A two-helix minibinder for stringent starvation protein B

How does a small protein hold on to a surface that is partly oily and partly polar? Our site, on stringent starvation protein B from Pseudomonadota, combines a helix and neighboring strands rich in nonpolar side chains with scattered charges and exposed backbone. A binder has to cover the nonpolar parts while compensating any polar group it takes out of water.

The target sequence is: MNEHLPDSLIPYDEIVQEALRAVVGRVLGSVAAANGTLPGEHHFYITFKTQAPGVDIPRRLIERFPDEMTIVLQNRFWDLCVDDARFSVGLSFNQVPAKLNIPYSAITGFHDPAVNFELRFQAQEGPDEPEPHDAAENDQPPRDGSNVVPVDFKRKR

We start from this 66-residue minibinder: SEIEKIKKAIEQVIRQLIKLMKALRNAGGDKADRRLLKTMIEAMIEVLIILLRLLRELERQEAQNQ

Folding the sequences together gives this model.
């Protein structure tokens, strides 16, 4: 969990991040309660660490995006389910359907361009979570640690 | 420092709240849009309250260590 001992007994950094991540859960929960309907021009860009603990997405997406990935909830998503720790959603990626299960602790960004709303987070890593061999699809340490992050996922300049 | 990190988080929250309040003020008659905006605002206000409490506690602890 924390590799650095905090200066106090109160984990302030964790409390702050948990509070900010809860905003994402409440927003997504509101959309799920509306049967997955986004009003107006709202659409959500959600960025997450693909290999963070608890992320459950198809292997082909991890292979394509070994560090982080941004998804867009706009028109073509289904089965949005939300609880207090994670959300799941169906999306098509390159015309192939995928079910994603993403804990809020893996999320590094949330953005709604319709209102210029943006939250950025620090993802929780599990450095003592070794590559599980039975769940490991392929143990590729030199997978490309220098992999280039797509520059224009969020229309960065 | 932890105090500076919390202050930066507060600034982020306030900037987002301002954007959301402007969006709500300019929203038309779409009730679902206004409801989503109110949800976002309420969630961010709850975060702001948590951050302000944490800031006061850290400032109290720093004063005790002087």
């Amino acid at each position: 969990m924390n590799e650095h001992l905090p200066d106090s007994l109160i984990p302030y950094d964790e409390i702050v991040q948990e509070a900010l991540r809860a905003v994402v859960g409440r927003v997504l929960g509101s959309v799920a309660a509306a049967n997955g309907t986004l009003p107006g021009e709202h659409h959500f860009y959600i960025t997450f660490k693909t290999q963070a603990p608890g992320v459950d997405i198809p292997r082909r997406l991890i292979e394509r995006f070994p560090d982080e990935m941004t998804i867009v909830l706009q028109n073509r998503f289904w089965d949005l389910c939300v609880d207090d720790a994670r959300f799941s959603v169906g999306l098509s990626f390159n015309q192939v359907p995928a079910k994603l299960n993403i804990p809020y602790s893996a999320i590094t960004g949330f953005h709604d361009p319709a209102v210029n709303f943006e939250l950025r987070f620090q993802a929780q890593e599990g450095p003592d979570e070794p590559e599980p061999h039975d769940a490991a699809e392929n143990d590729q340490p030199p997978r490309d640690g220098s992999n280039v992050v797509p520059v224009d996922f969020k229309r960065k300049r | 420092s932890e105090i500076e990190k919390i202050k930066k988080a507060i600034e982020q929250v306030i900037r987002q709240l301002i954007k959301l309040m402007k969006a709500l003020r300019n929203a038309g008659g779409d009730k679902a849009d206004r409801r989503l905006l109110k949800t976002m605002i309420e969630a961010m206000i709850e975060v702001l309250i948590i951050l302000l409490r944490l800031l006061r506690e850290l400032e109290r602890q720093e004063a005790q260590n002087q």

All structures and outcomes here are model predictions, and experiments might show something different. Each trial makes several swaps in the binder and is compared with the best design so far.

Trial 1 swaps Ile45 to Gln and Leu54 to Phe, and the pair is predicted to be beneficial. Both lie in the binder's second helix. Position 45 makes no lasting contact with the target either way. Leu54 rests against the target's Tyr12 and Ile15, and the broader Phe ring reaches Val16 as well. Covering more nonpolar surface is a plausible explanation, though neither swap is tested alone. We carry both forward.

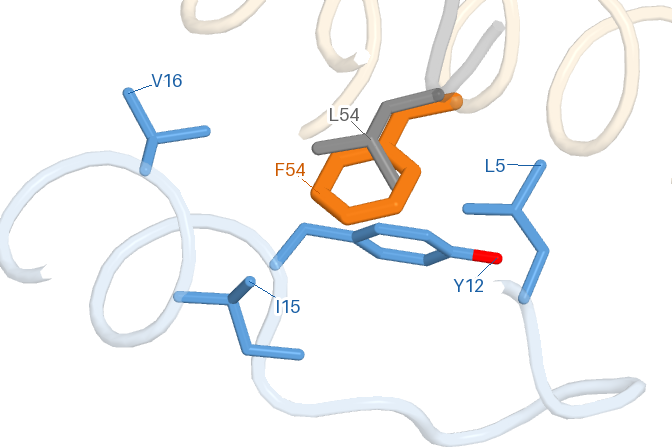
Leu54 to Phe beside target Tyr12, Ile15 and Val16, with the old side chain in gray, the new one in orange and target residues in blue. Dashes in these pictures mark polar contacts in a single prediction; a bond that most other predictions lack is treated as absent in the text.

Trial 2, Leu36 to Arg with Ala43 to Val, scores far below the best design so far. Originally, Leu36 lies against the target's Pro39 and His42, and Ala43 against its Val23 and Arg26. The variant cannot be placed on the target with confidence, so we have no new contacts to read. A charge in a packed position, or a branched side chain that suits helices less well, could be responsible.

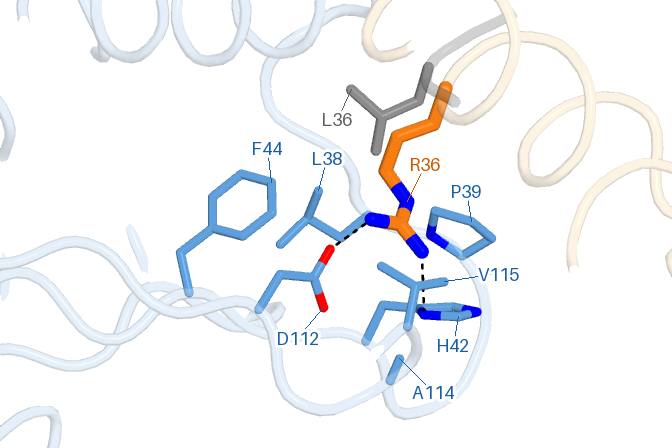
Leu36 to Arg, with target residues including Pro39, His42 and Phe44.

In trial 3 we change Glu2 to Arg and Gln61 to Glu, which is predicted to be neutral. These positions, near the two ends of the binder, start out only grazing the target. Arg2 remains in loose contact, while Glu61 settles against the target's Asp7, bringing two negative charges together. Any repulsion is apparently small or offset, and we leave the design as it was.

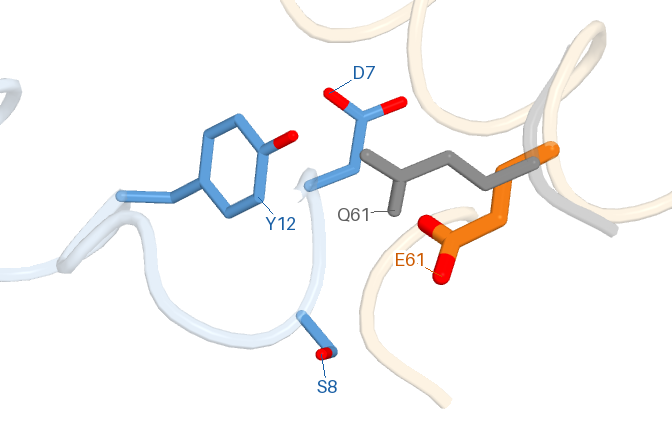
Gln61 to Glu near target Asp7, Ser8 and Tyr12.

Trial 4 combines Asp33 to Met, Thr39 to Val and Glu42 to Asp, and is expected to hurt badly. Asp33, in the second helix, hydrogen bonds to the target's His42, whereas Met merely leans on that ring. Position 39 moves from the target's Arg26 to its Ser30, and position 42 stays at the fringe of Arg26. The lost hydrogen bond is a natural suspect, although the other swaps may contribute.

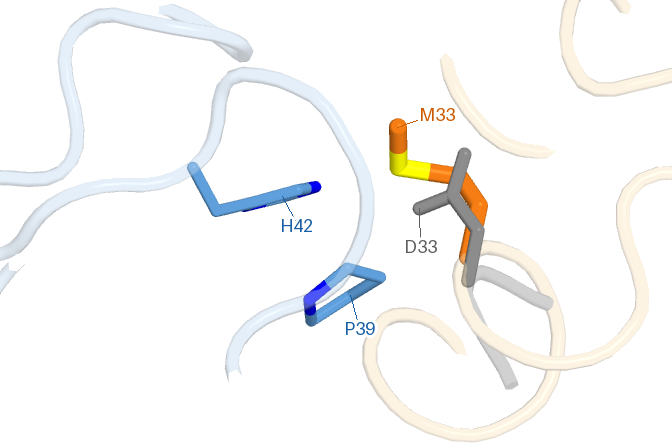
Asp33 to Met beside target Pro39 and His42.

For trial 5, Lys19 to His, Thr39 to Asp and Phe54 to Ile together score about level with the best design so far. In the first helix, His19 preserves the hydrogen bond that Lys makes to the backbone of target Asn116. Asp39 gains one to target Ser30. Ile54 keeps target Tyr12 but lets go of Ile15 and Val16. A polar gain may be balancing a packing loss, and none of these swaps is kept.

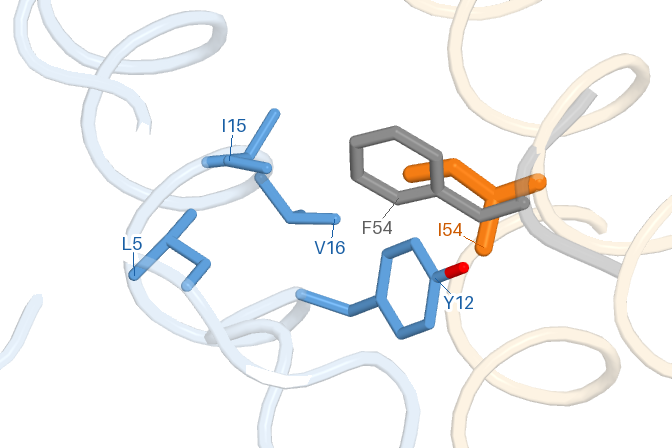
Phe54 to Ile, with target Tyr12, Ile15 and Val16.

With Asp33 to Tyr, Thr39 to Val and Gln61 to Ala, trial 6 is predicted to destabilize the complex. Tyr33 touches the target's His42 without the hydrogen bond Asp provides. Val39 contacts target Arg26 and Ser30, and Ala61 gives up an already faint contact. This resembles trial 4, but both contain Val39, so we cannot separate its effect from the loss of Asp33.

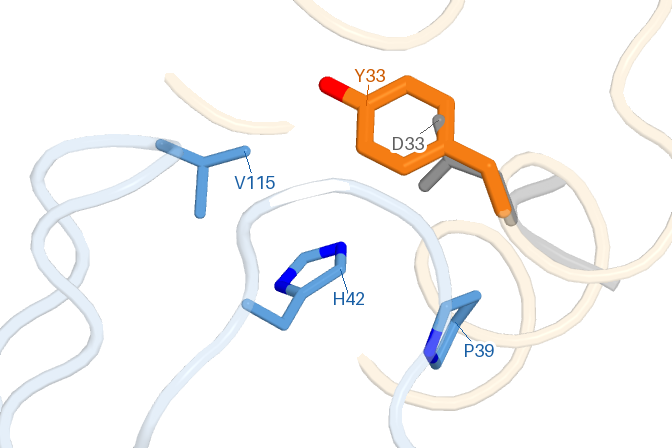
Asp33 to Tyr among target Pro39, His42 and Val115.

Trial 7 takes Val13 to Lys and Gln61 to His, and the result is predicted to be strongly deleterious. Position 13, in the first helix, only brushes the target's Leu20 before and after, while His61 finds target Pro6. The whole binder shifts, however. Its Gln16 loses packing against target Phe117 and Glu118, and its Lys19 loses the backbone bond to Asn116. Perhaps a charge near a nonpolar side chain pushes the helix off these strand contacts.

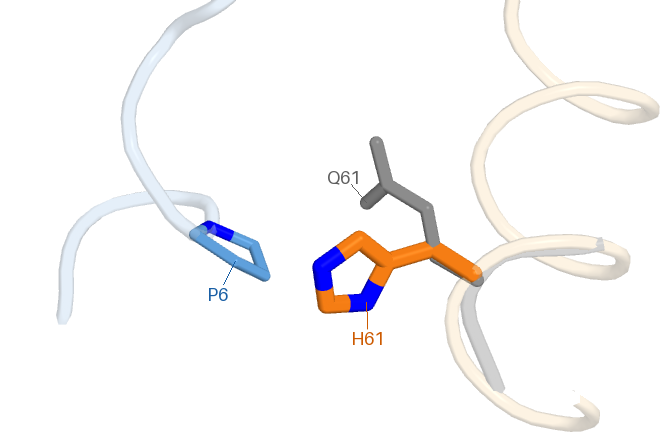
Gln61 to His beside target Pro6, with the old binder laid onto the new pose.

Trial 8 brings together Glu2 to Arg, Leu51 to Ala and Gln61 to Glu, a set that is expected to help. Ala51, in the second helix, still touches the target's Val16, as Leu did. Arg2 now hydrogen bonds to the backbone of target Ile10 and lies against Asp13, while Glu61 just grazes Tyr12. The binder's Ile6 gains contact with target Tyr12 and Asp13, and its Gln12 with Leu119.

The only difference from trial 3 is Ala51, so that swap makes the difference in this background. The smaller side chain probably lets the first helix settle closer to the target. All three swaps join the best design so far.

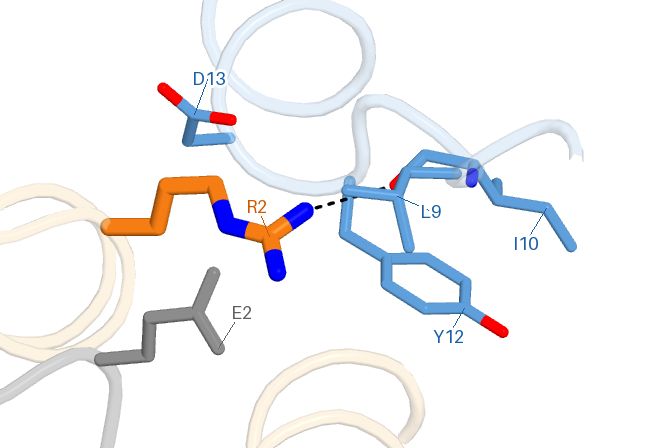
Glu2 to Arg, with target Leu9, Ile10, Tyr12 and Asp13.

Next, trial 9 swaps Val47 to Ile, Ala51 to Asp and Leu58 to Ile, and scores well below that design. Ile47 adds the target's Val23 to its contacts with Ala19 and Leu20, and position 58 stays on Tyr12. Asp51 presses a carboxylate against target Val16, which cannot replace the water it sheds, a likely cost. The binder's Lys5 gains a salt bridge to target Asp13, but its Arg2 loses hold of Ile10 and Asp13.

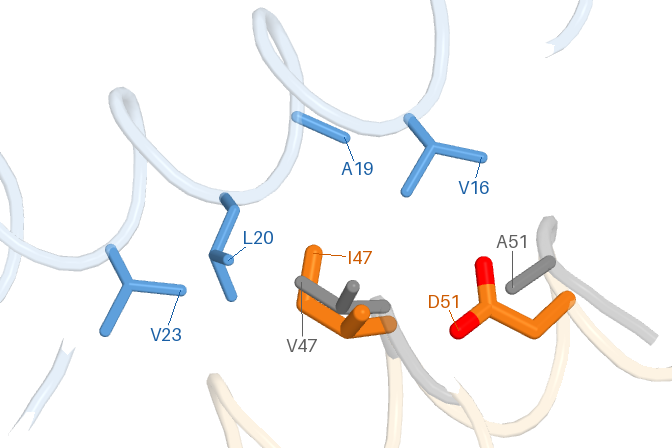
Val47 to Ile and Ala51 to Asp, facing target Val16, Ala19, Leu20 and Val23.

Lys8 to Ser and Ala51 to Lys, in trial 10, are predicted to destabilize the complex severely. Ser8 drops a marginal contact with the target's Gln122, and Lys51 hardly touches Val16, where Ala was packed. The binder's Arg2 again loses its backbone bond, and its Ile6 leaves target Tyr12. Alongside the results with Leu and Asp, this suggests that position 51 suits something small and uncharged.

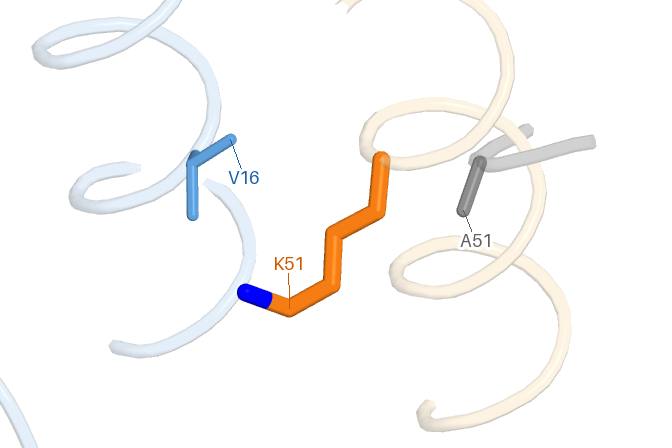
Ala51 to Lys beside target Val16.

Trial 11 pairs Ala32 to Val with Asp33 to Ser and is expected to hurt. Val32 sits on the target's Pro39 just as Ala does. Ser33 has a hydroxyl, but it is shorter than Asp and makes no hydrogen bond to target His42. The decline now appears without Val39, which strengthens the case for Asp33, although Val32 could share the blame.

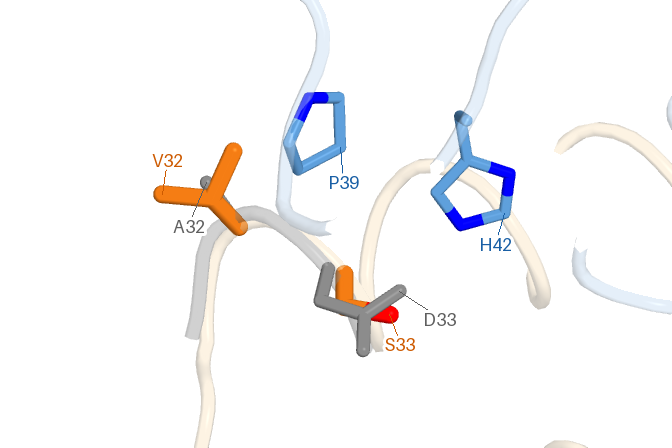
Asp33 to Ser and Ala32 to Val near target Pro39 and His42.

In trial 12, Ala9 to Ser and Ala43 to Ser are predicted to make little difference. Ala9 only skims the target, and Ser9 adds a hydrogen bond to its Gln17. Ser43 keeps the contacts with target Val23 and Arg26. Small hydroxyls seem to fit here, but a new hydrogen bond may do little more than replace one with water. Both alanines stay.

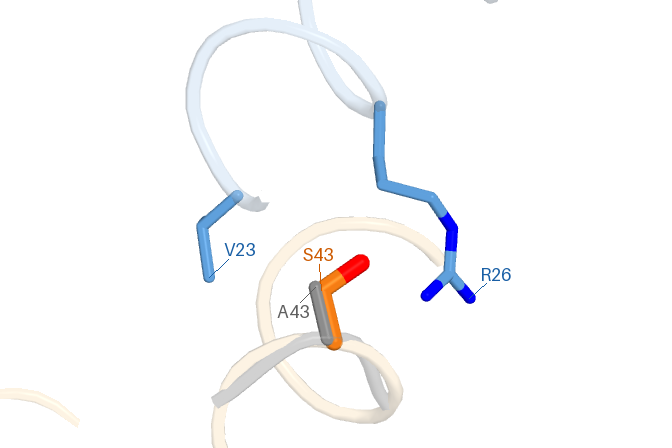
Ala43 to Ser against target Val23 and Arg26.

Trial 13 introduces Leu20 to Phe, Ala32 to Phe and Ala43 to Gln, and is predicted to be highly deleterious. The original residues pack against the target's Phe117, its Pro39, and its Val23 and Arg26, respectively. No reliable binding arrangement emerges for the variant. All three side chains grow, so crowding is a reasonable guess, but we cannot locate it.

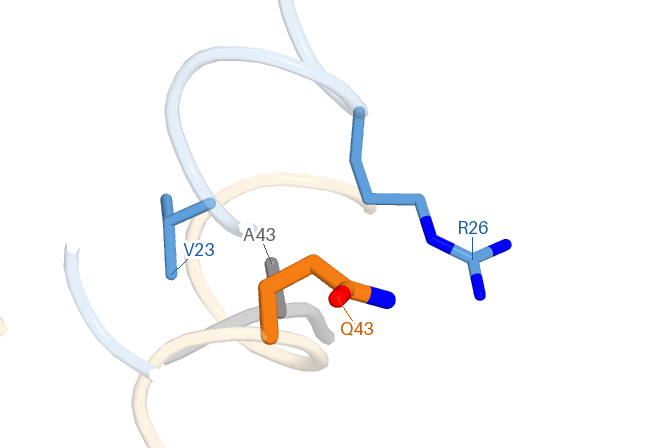
Ala43 to Gln, with target Val23 and Arg26.

Arg2 to His, Ala43 to Tyr and Met44 to Trp make up trial 14, which scores below the best design so far. His2 hydrogen bonds to target Asp13 in place of the Ile10 backbone. Tyr43 stays on target Val23 and Arg26, so a large residue can be accommodated there. Trp44 keeps Met's contacts with target Leu20, Val23, Phe117 and Leu119, and adds Val24 and Phe121. Meanwhile, the binder's Leu37 leaves target Val115. The added bulk may buy contact in one place at the expense of another.

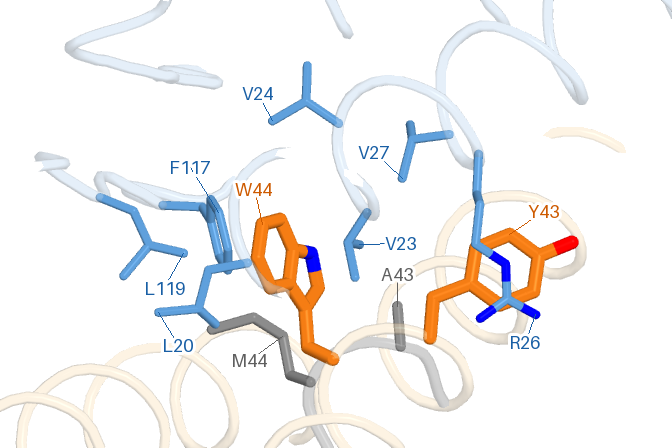
Met44 to Trp and Ala43 to Tyr, with target residues including Leu20, Val23, Arg26, Phe117 and Leu119.

Trial 15 tests Asp33 to Met, Val47 to Met and Leu58 to Val, with a large predicted destabilization. Met47 extends beyond the target's Ala19 and Leu20 to Val16, and Val58 remains on Tyr12. Met33 again forfeits the hydrogen bond to target His42. That loss fits the earlier pattern, though crowding at 47 or a shorter side chain at 58 could add to it.

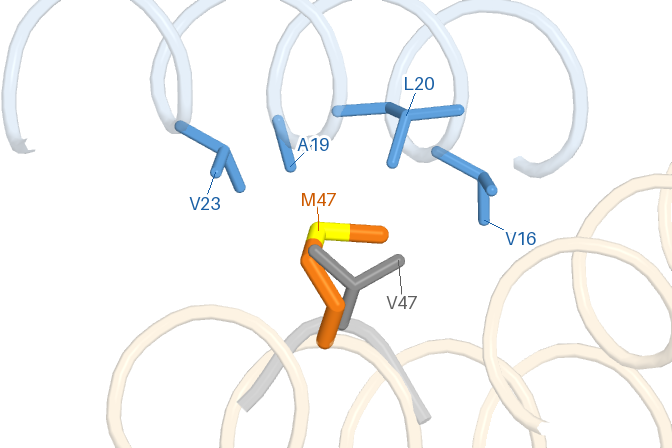
Val47 to Met among target Val16, Ala19, Leu20 and Val23.

Trial 16 swaps Lys5 to Asn, Leu36 to Thr and Phe54 to Leu, and is predicted to be deleterious. Asn5 hydrogen bonds to target Asp13, which Lys only grazed, and the binder's Arg2 trades its backbone bond for a salt bridge to that same aspartate. Thr36 keeps target His42 but loses Pro39. Leu54 touches the same residues as Phe, so its contacts do not explain the decline. Thinner packing at 36 might.

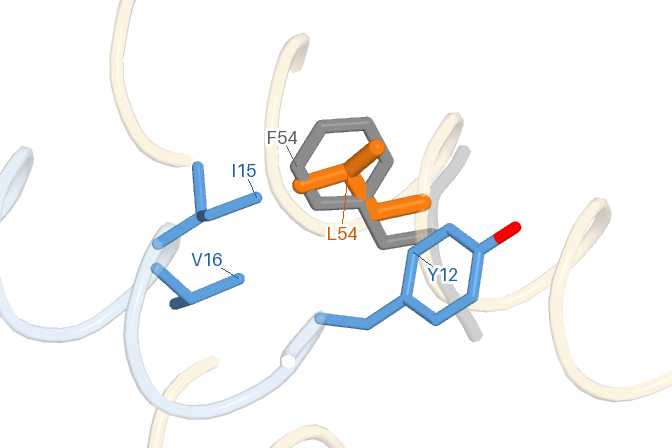
Phe54 to Leu beside target Tyr12, Ile15 and Val16.

The best design overall is the one from trial 8, carrying Arg2, Gln45, Ala51, Phe54 and Glu61. It scores above the starting design, and its interface is predicted with confidence.

Its sequence is: SRIEKIKKAIEQVIRQLIKLMKALRNAGGDKADRRLLKTMIEAMQEVLIIALRFLRELEREEAQNQ

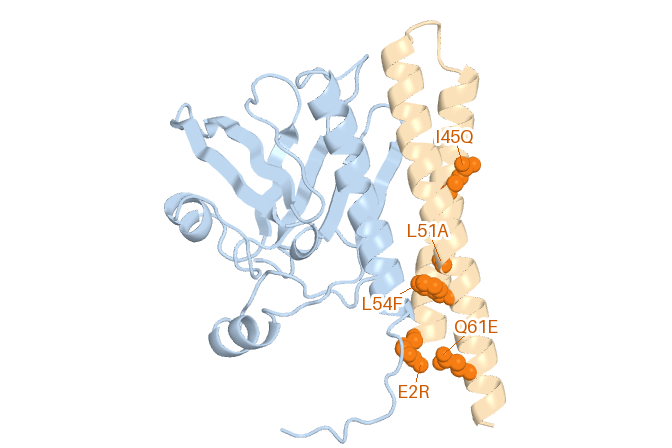
The whole final complex, with the target in pale blue, the binder in pale orange and the side chains that differ from the start as orange spheres.

So what does this target want? The predictions favor a nonpolar face on the binder's second helix, sized to fit. Met40, Met44 and Val47 cover the target's helix and adjoining strands, Leu36 rests on its Pro39 and His42, and Phe54 and Leu58 meet its Tyr12, although Ile at 54 is tolerated in one combination. The clearest preference is for a small, uncharged residue at 51, opposite target Val16. At 43, Ala or Ser appears suitable.

Around that face, the predictions favor well-placed polar groups: Asp33 bonding to target His42, and Arg2 and Lys19 reaching the target's backbone. The binder's Gln12 and Gln16 also bond to backbone, and its Glu46 pairs with target Arg26, though these are never varied.

The predictions argue against charge at 51, replacing Asp33, and extra bulk at 44 or 47, and they warrant caution with charge at 13 or 36. Most of this is inferred from swaps made together. Here, touching more of the target does not reliably improve predicted binding, and the best-supported gain comes from making a side chain smaller.